# Reading a nanobody interface, side chain by side chain

Our target is a restriction endonuclease domain-containing protein from Bacillota, and the sequence we use may be just one domain of it. The site spans loops near its N terminus, several strands and a helical face.

Here is the target: MAEEKATVGGKYLEYKGKPLVREGDTICYGDMTDKYVLILEIMSYKEVDGVSVPDDIFIQIINPKNSGDIKNQGSKKGLYDAMGIGLVWLERALM

And here is the starting nanobody, our binder: ELQLVESGGGLVQAGGSLTVSCAASGFTFSDFSMGWSRQAPGKERELVAYIILHDFVGYEDTVKGRFTISRDNAKNTLYLQMNSLKPEDTAMYYCARLELLDPAVDYWGQGTQVTVSG

This is the structural model for those sequences.
Amino acid sequence: MAEEKATVGGKYLEYKGKPLVREGDTICYGDMTDKYVLILEIMSYKEVDGVSVPDDIFIQIINPKNSGDIKNQGSKKGLYDAMGIGLVWLERALM
Amino acid sequence: ELQLVESGGGLVQAGGSLTVSCAASGFTFSDFSMGWSRQAPGKERELVAYIILHDFVGYEDTVKGRFTISRDNAKNTLYLQMNSLKPEDTAMYYCARLELLDPAVDYWGQGTQVTVSG
């Protein structure tokens, strides 16, 4: 049975003052008023010790007001590594 | 099977420090984001500190700079170091396993009481 949800400052997690939001297999990080945000798309899962964990991750740095404006994109295995690389790309894109 | 067991709570004077711990079992601890929630009397449970994935940490504003969350994946243990404690920090503190990159808690333990007198 699910417990009542707990949140920090609202309905999403934050990292370094910017929202981190998951909707299904899509994860969005960044302030929507910035020129670019980070999108992680979970493309597949794998089983590790009986637990389904994200595997192939598609990473995009995009303009939230114009999805055709893609600053960077690529693929990575593992959500941790994908998030780490995505954060570096986002930082560079916002310089 | 899935268990989160908190310990280390107690009575502490304002300005003091305390560390609470959470022993996790029944799942692959290192694969999950983890956090600490607290519930003060008459208030809703709130997530005050969390580790996203391995080491992307976040804090609620009222504890930032005073609380430090950490984890030891080899021991399947989550920690919350609380410094400069205030009477307002008095609460039941719950270890929480988070949904993947989601503030939703999918499991928490029974809690450990922290009481700050003052």

The structures are computed, and every verdict on binding is a prediction drawn from a modeled interface, with nothing measured. Residues are numbered sequentially along each chain, without an antibody numbering scheme. Mutations are always in the binder, and each variant is built on the best design so far, which we call the parent.

## CDR2 and CDR3, around target Tyr80 and Arg22

We begin with His54 to Ala and Ala104 to Pro, which leave the binder's predicted hold looser than the parent's. His54, in CDR2, rests against target Tyr80, while Ala104, in CDR3, only grazes target Ala6. The variant cannot be placed reliably on the target. Losing a ring contact could be responsible, but so could proline's constraint on the backbone.

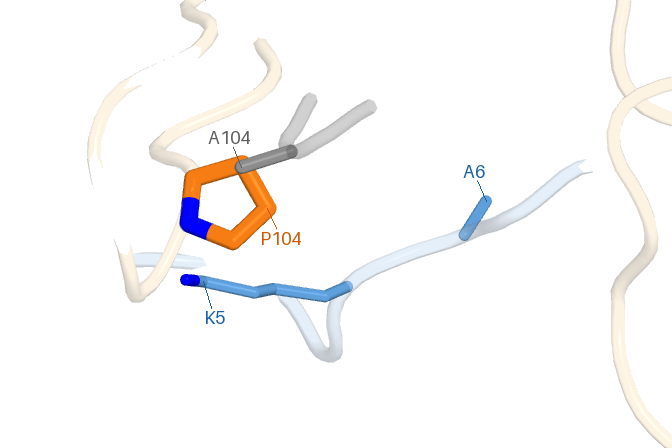
Ala104 to Pro near target Lys5 and Ala6, laid onto the parent's pose, with the old side chain gray, the new one orange and target residues blue. In every panel, a dashed line is a polar contact in that particular model; some don't hold up in repeat predictions, and the text doesn't count them.

Changing His54 to Gly and Val57 to Ile is predicted to hurt binding. Val57 makes only glancing contact with target Tyr15, and again we have no trustworthy structure afterward. Both variants so far remove the histidine ring from target Tyr80, which suggests that it matters, although neither tests it alone.

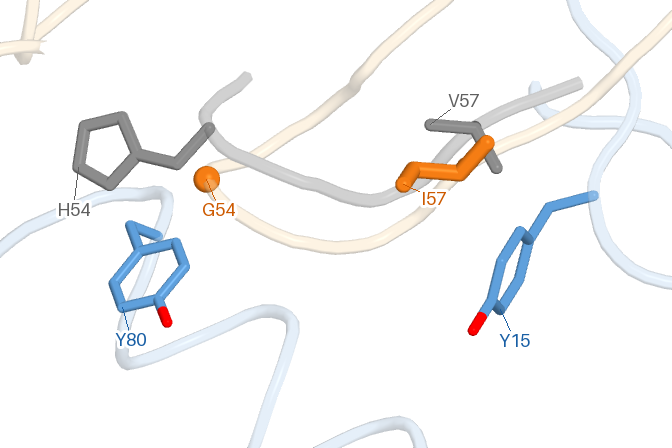
His54 to Gly and Val57 to Ile, with target Tyr15 and Tyr80.

Now take Asp102 to Thr. The direction for predicted binding is upward. The aspartate in CDR3 hardly reaches target Leu13, whereas threonine settles against target Arg22. Elsewhere, binder Lys64 gains a salt bridge to target Glu14, and binder Leu47 leaves target Val8. A neutral side chain may be easier to bury here than a carboxylate that makes no salt bridge. This becomes the parent.

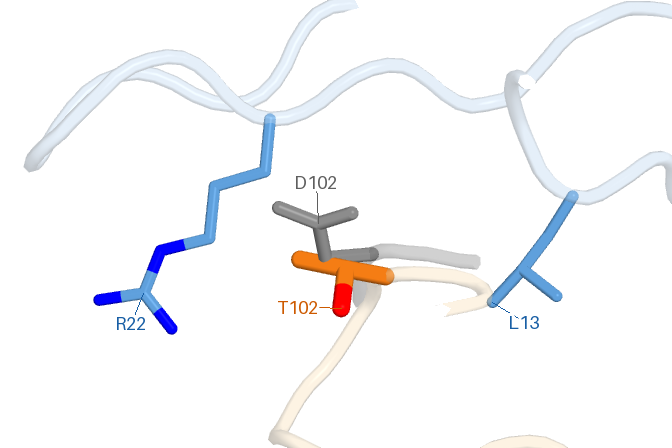
Asp102 to Thr, with target Leu13 and Arg22.

## CDR1 and its neighboring loops

Asp31 to Val with Leu100 to Ile tightens the modeled hold. Asp31 has no steady partner in the parent, while valine finds a hydrophobic one in target Val53. Ile100 keeps the backbone hydrogen bond to target Arg22 but gives up leucine's contacts with target Pro54 and Leu79.

More of CDR1 engages too: Thr28 hydrogen-bonds to target Asp49, and Phe32 meets target Val51. Target Glu14 loses both its salt bridge and the nearby like charge of binder Asp61. Better seating of CDR1 is a plausible explanation, but we cannot divide the credit. Both mutations carry forward.

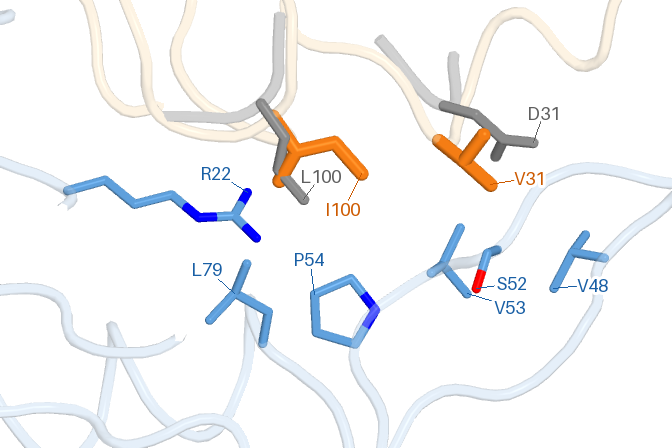
Asp31 to Val and Leu100 to Ile, with target Arg22, Val53, Pro54 and Leu79.

Changing Tyr50 to Ile and Phe56 to Glu is predicted to hurt binding badly. In the parent, Tyr50 lies against target Leu13 and hydrogen-bonds to the backbone of target Glu14. Phe56 nestles among target Tyr15, Tyr80, Met83 and Leu87. The new arrangement is uncertain, but isoleucine lacks a hydroxyl, and glutamate would bring charge into a largely nonpolar patch.

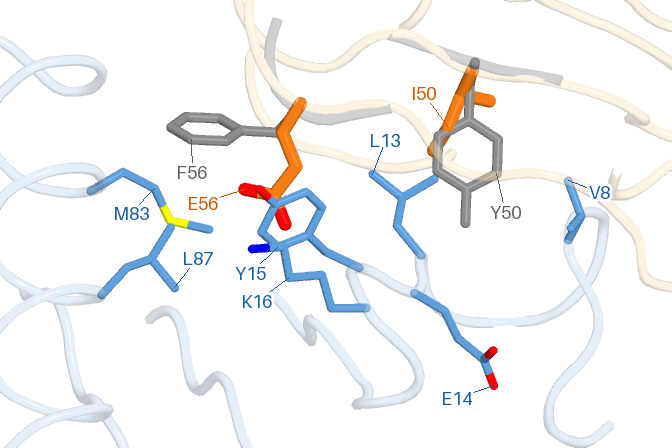
Tyr50 to Ile and Phe56 to Glu, laid onto the parent's pose, with target Leu13, Glu14, Tyr15, Met83 and Leu87.

For Phe32 to Leu with Ile100 to Phe, predicted binding moves downward. Leu32 scarcely reaches target Val51. Phe100 keeps the backbone bond to target Arg22 and adds contacts with target Val53, Pro54 and Leu79. However, binder Val31 loses target Val53, binder Ile52 loses target Leu13, and binder Asp61 approaches target Glu14 again. The larger ring may be gaining contacts at its neighbors' expense.

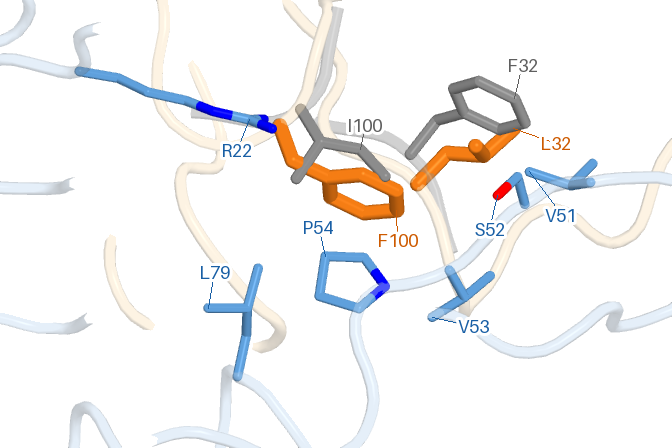
Phe32 to Leu and Ile100 to Phe, with target Arg22, Val51, Val53, Pro54 and Leu79.

Thr28 to Tyr with His54 to Val leaves the computed grip looser. Tyr28 touches target Asp49 but does not reproduce threonine's hydrogen bond, while Val54 still meets target Tyr80. Binder Ile100 gains target Leu79, and binder Val31 slips off target Val53. Keeping the same partner may not be enough when the chemistry of the contact changes.

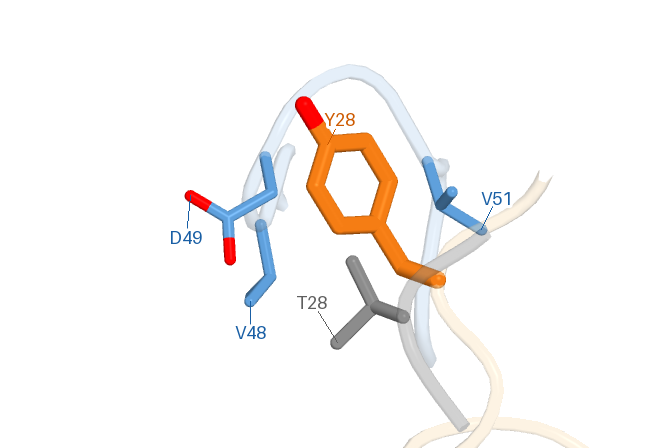
Thr28 to Tyr, with target Val48, Asp49 and Val51.

## The target's strands and helical face

Changing Ile52 to Leu and Phe56 to Tyr is predicted to help binding. Position 52 stays on target Leu13 and trades target Leu20 for Tyr15. Tyr56 keeps the same partners as phenylalanine, so the aromatic fit appears preserved. Farther away, binder Glu99 gains a salt bridge to target Lys5 and binder Val31 reaches target Val51, which may also contribute. We keep both mutations.

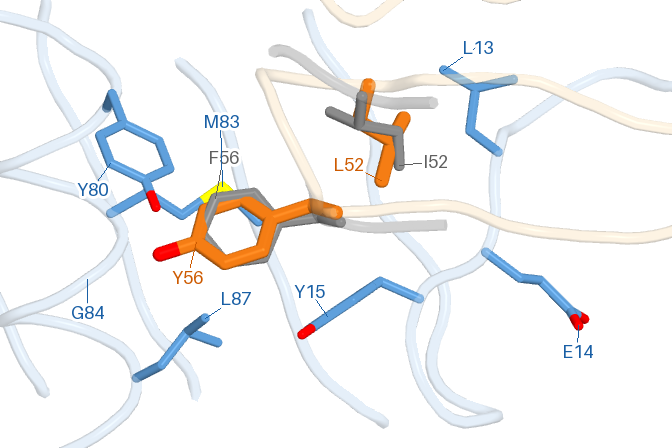
Ile52 to Leu and Phe56 to Tyr, with target Leu13, Tyr15, Tyr80, Met83 and Leu87.

With Val31 to Phe and Leu101 to Ile, the predicted direction is steeply downward. Val31 sits against target Val51 and Val53, and Leu101 reaches a hydrophobic cluster of target Leu20, Ile27 and Leu79. No dependable placement emerges for the variant. Both replacements are still nonpolar, so shape is the likely issue: too much bulk at 31, branching too near the backbone at 101, or both.

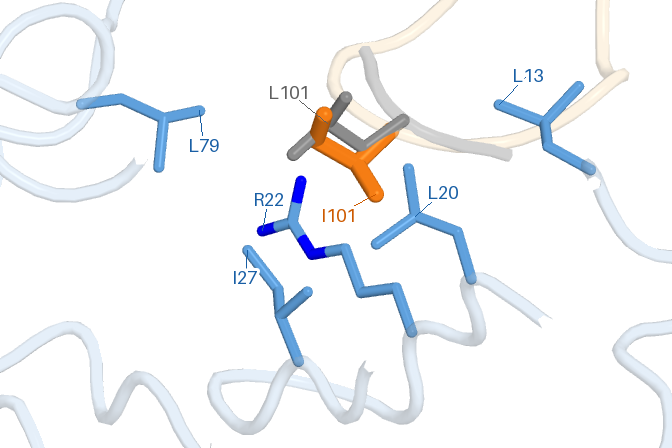
Leu101 to Ile, with target Leu20, Ile27 and Leu79.

His54 to Trp with Gly58 to Ile leaves the expected hold far looser. The parent has His54 against target Tyr80 and Gly58 just brushing target Glu14. Both mutations add bulk to CDR2 and might crowd it, but the modeled complex is too uncertain to show whether they do.

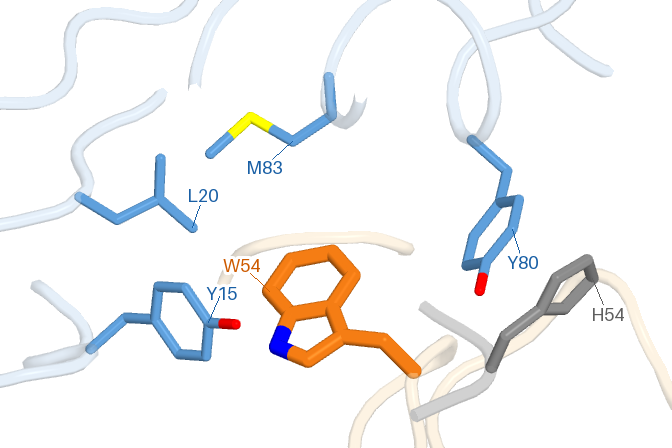
His54 to Trp, with target Tyr15, Leu20, Tyr80 and Met83.

Changing Phe32 to Leu and Tyr50 to Leu greatly hurts predicted binding. We remove one ring from target Val51 and another from target Leu13, along with the hydroxyl available to the backbone of target Glu14. Without a reliable new structure, we can only infer that leucine is an inadequate substitute at one or both positions.

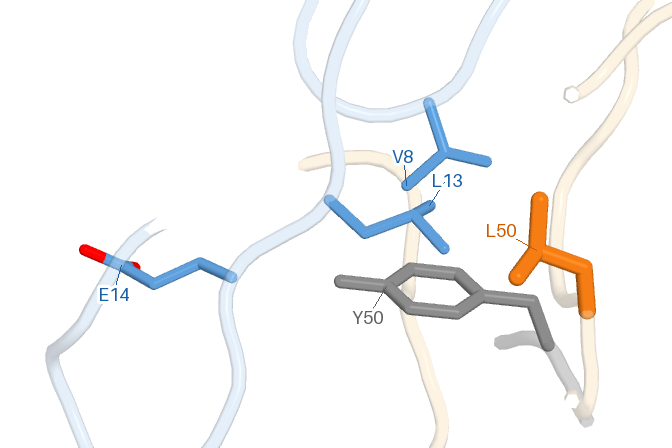
Tyr50 to Leu, with target Val8, Leu13 and Glu14.

Next come Val31 to Met and Asp55 to Met, and computed binding falls sharply. Met31 contacts target Val48 instead of Val51 and Val53. Met55 lies against target Tyr80 but loses aspartate's hydrogen bond to it, and binder Leu52 comes off target Tyr15. Flexible, nonpolar chains may be a poor exchange for a compact fit and a polar bond.

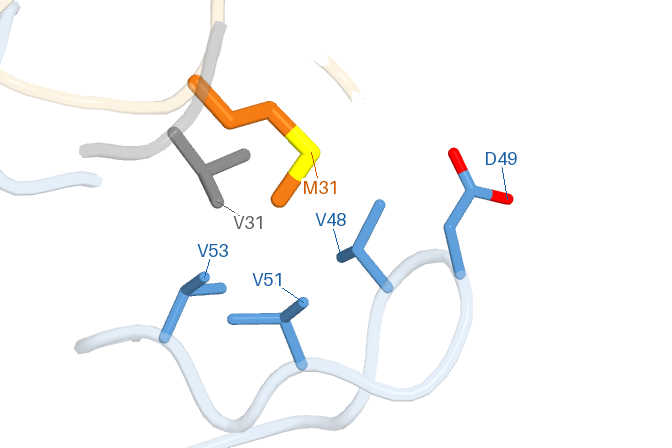
Val31 to Met, with target Val48, Asp49, Val51 and Val53.

## The target's N-terminal loop and adjoining strand

Thr28 to Arg with Val105 to Leu leaves the predicted hold much looser. Thr28 hydrogen-bonds to target Asp49, and Val105 pairs backbone to backbone with target Ala6. You might expect arginine to suit an aspartate, yet the variant finds no convincing position. Arginine may be too long, or leucine may support the backbone pairing less well than valine, which favors extended conformations.

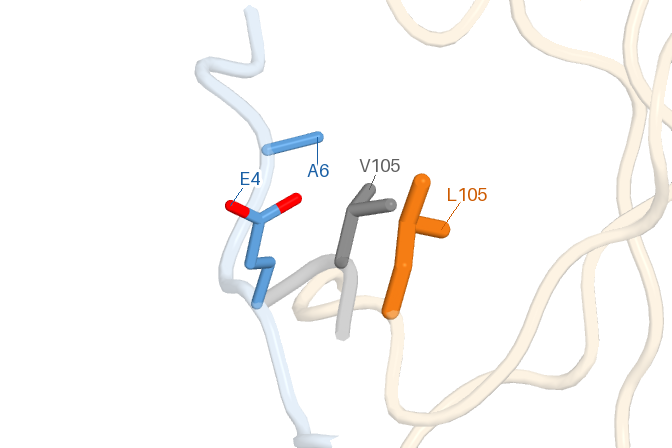
Val105 to Leu, with target Glu4 and Ala6.

The Tyr56 to Phe change, on its own, is predicted to hurt binding. Either ring contacts target Tyr15, Tyr80, Met83 and Leu87, so those partners do not explain the difference. Nearby, binder Leu52 loses target Tyr15, while binder Tyr50 gains contact with target Glu14. In this parent, tyrosine is preferred, perhaps through its effect on how CDR2 sits.

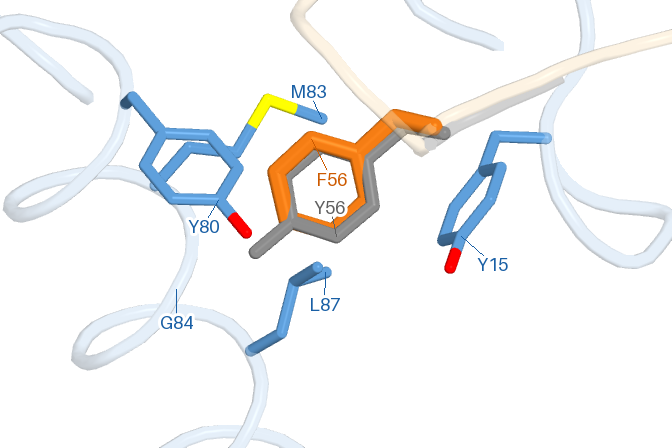
Tyr56 to Phe, with target Tyr15, Tyr80, Met83 and Leu87.

For Glu99 to Arg with Pro103 to Asp, modeled binding heads strongly downward. Glu99 forms a salt bridge with target Lys5, whereas arginine, sharing lysine's charge, has no lasting partner. Asp103 still touches target Leu13, but puts a charge against that hydrophobic side chain and gives up proline's rigidity. Binder Leu52 also loses target Tyr15. Either mutation could be costly.

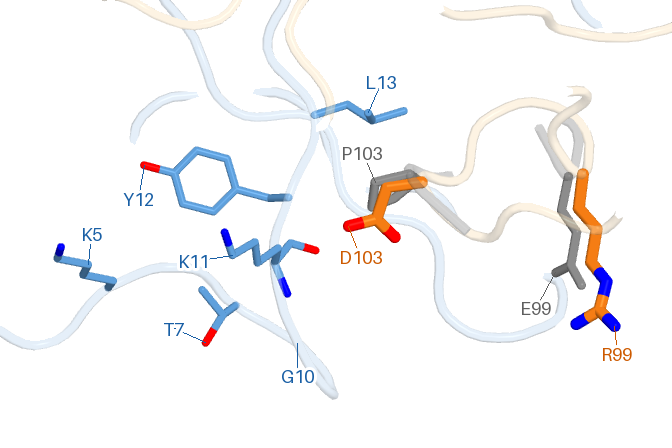
Glu99 to Arg and Pro103 to Asp, with target Lys5, Lys11, Tyr12 and Leu13.

Tyr50 to Arg with Asp55 to Glu leaves the computed hold far looser. At stake are Tyr50's contacts with target Leu13 and Glu14, and Asp55's hydrogen bond to target Tyr80. We cannot trust the variant's geometry, but arginine may cover leucine poorly, and glutamate's extra carbon could misplace its carboxylate.

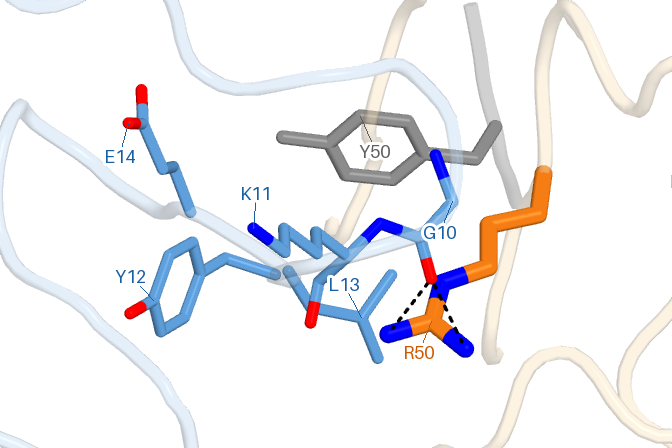
Tyr50 to Arg, with target Tyr12, Leu13 and Glu14.

Changing Tyr50 to Arg and Tyr56 to Arg is expected to hurt binding severely. Charged chains replace the rings that cover target Leu13 and the patch around target Met83 and Leu87, and no credible complex results. Every variant that replaces Tyr50 fares far worse, though always with another mutation alongside.

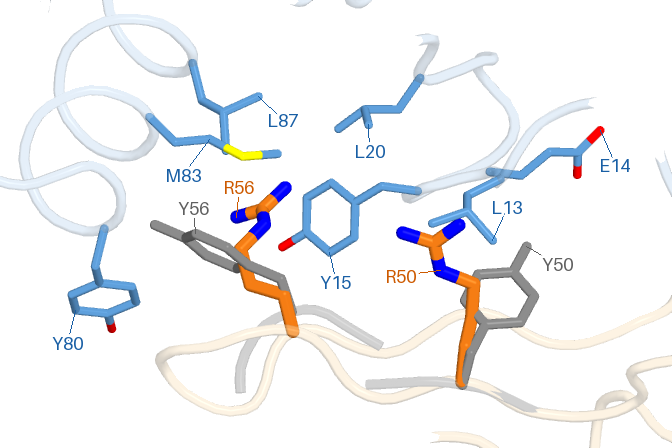
Tyr50 to Arg and Tyr56 to Arg, laid onto the parent's pose, with target Leu13, Glu14, Tyr15, Tyr80, Met83 and Leu87.

With Tyr56 to Phe and Gly58 to Tyr, predicted binding moves upward. Phe56 retains tyrosine's partners, and Tyr58 lies against target Glu14, which glycine hardly reached. Binder Thr28, Leu47 and Tyr50 gain target Val48, Gly9 and Val8, respectively, while binder Val31, Leu52 and Leu53 lose target Val51, Tyr15 and Met83.

Remember that Tyr56 to Phe alone is unfavorable in this same parent. That comparison assigns the gain to Tyr58, probably because its ring covers surface that glycine leaves open. Both mutations are kept.

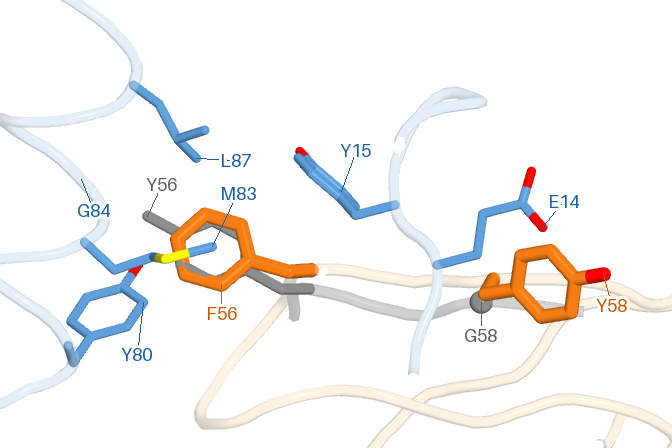
Tyr56 to Phe and Gly58 to Tyr, with target Glu14, Tyr15, Tyr80, Met83 and Leu87.

## The whole interface

That variant is the best of the series, with a confidently modeled interface and far better predicted binding than the start. It carries Asp31 to Val, Ile52 to Leu, Gly58 to Tyr, Leu100 to Ile and Asp102 to Thr.

Here is its sequence: ELQLVESGGGLVQAGGSLTVSCAASGFTFSVFSMGWSRQAPGKERELVAYILLHDFVYYEDTVKGRFTISRDNAKNTLYLQMNSLKPEDTAMYYCARLEILTPAVDYWGQGTQVTVSG

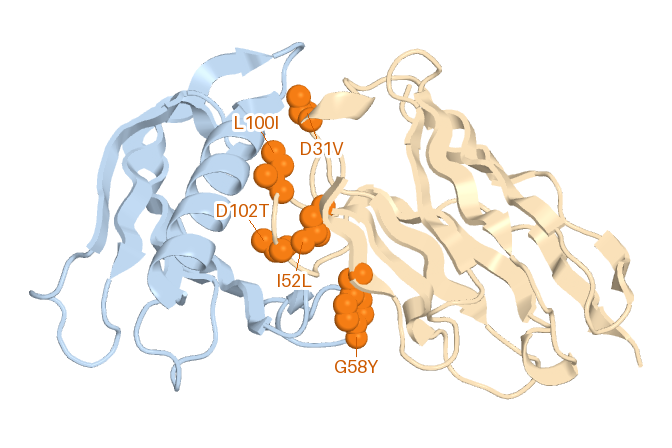
The whole final complex, with the target pale blue, the binder pale orange and side chains that differ from the start as orange spheres.

So what does this target want? In the binder's CDR2, the predictions favor rings: Tyr50 on target Leu13, Tyr58 on target Glu14, and tyrosine or phenylalanine at 56 against the helical face, with tyrosine ahead in the direct comparison. Leucines at 52 and 53 add nonpolar contact, while His54 and the hydrogen-bonding Asp55 engage target Tyr80.

In CDR3, they favor Glu99 opposite target Lys5, Leu101 in the hydrophobic cluster and a neutral Thr102 beside target Arg22, with Ile100, Pro103 and Val105 supplying backbone hydrogen bonds. In CDR1, they favor Thr28 bonding to target Asp49, and a compact Val31 and aromatic Phe32 against the target's valines.

The evidence is most direct at binder positions 56, 58 and 102, since the rest comes from paired mutations or contacts alone. Within that limit, the predictions advise against putting charge on the hydrophobic patches, reversing the charge at 99, stripping rings from CDR2, or trading a hydrogen bond for extra bulk.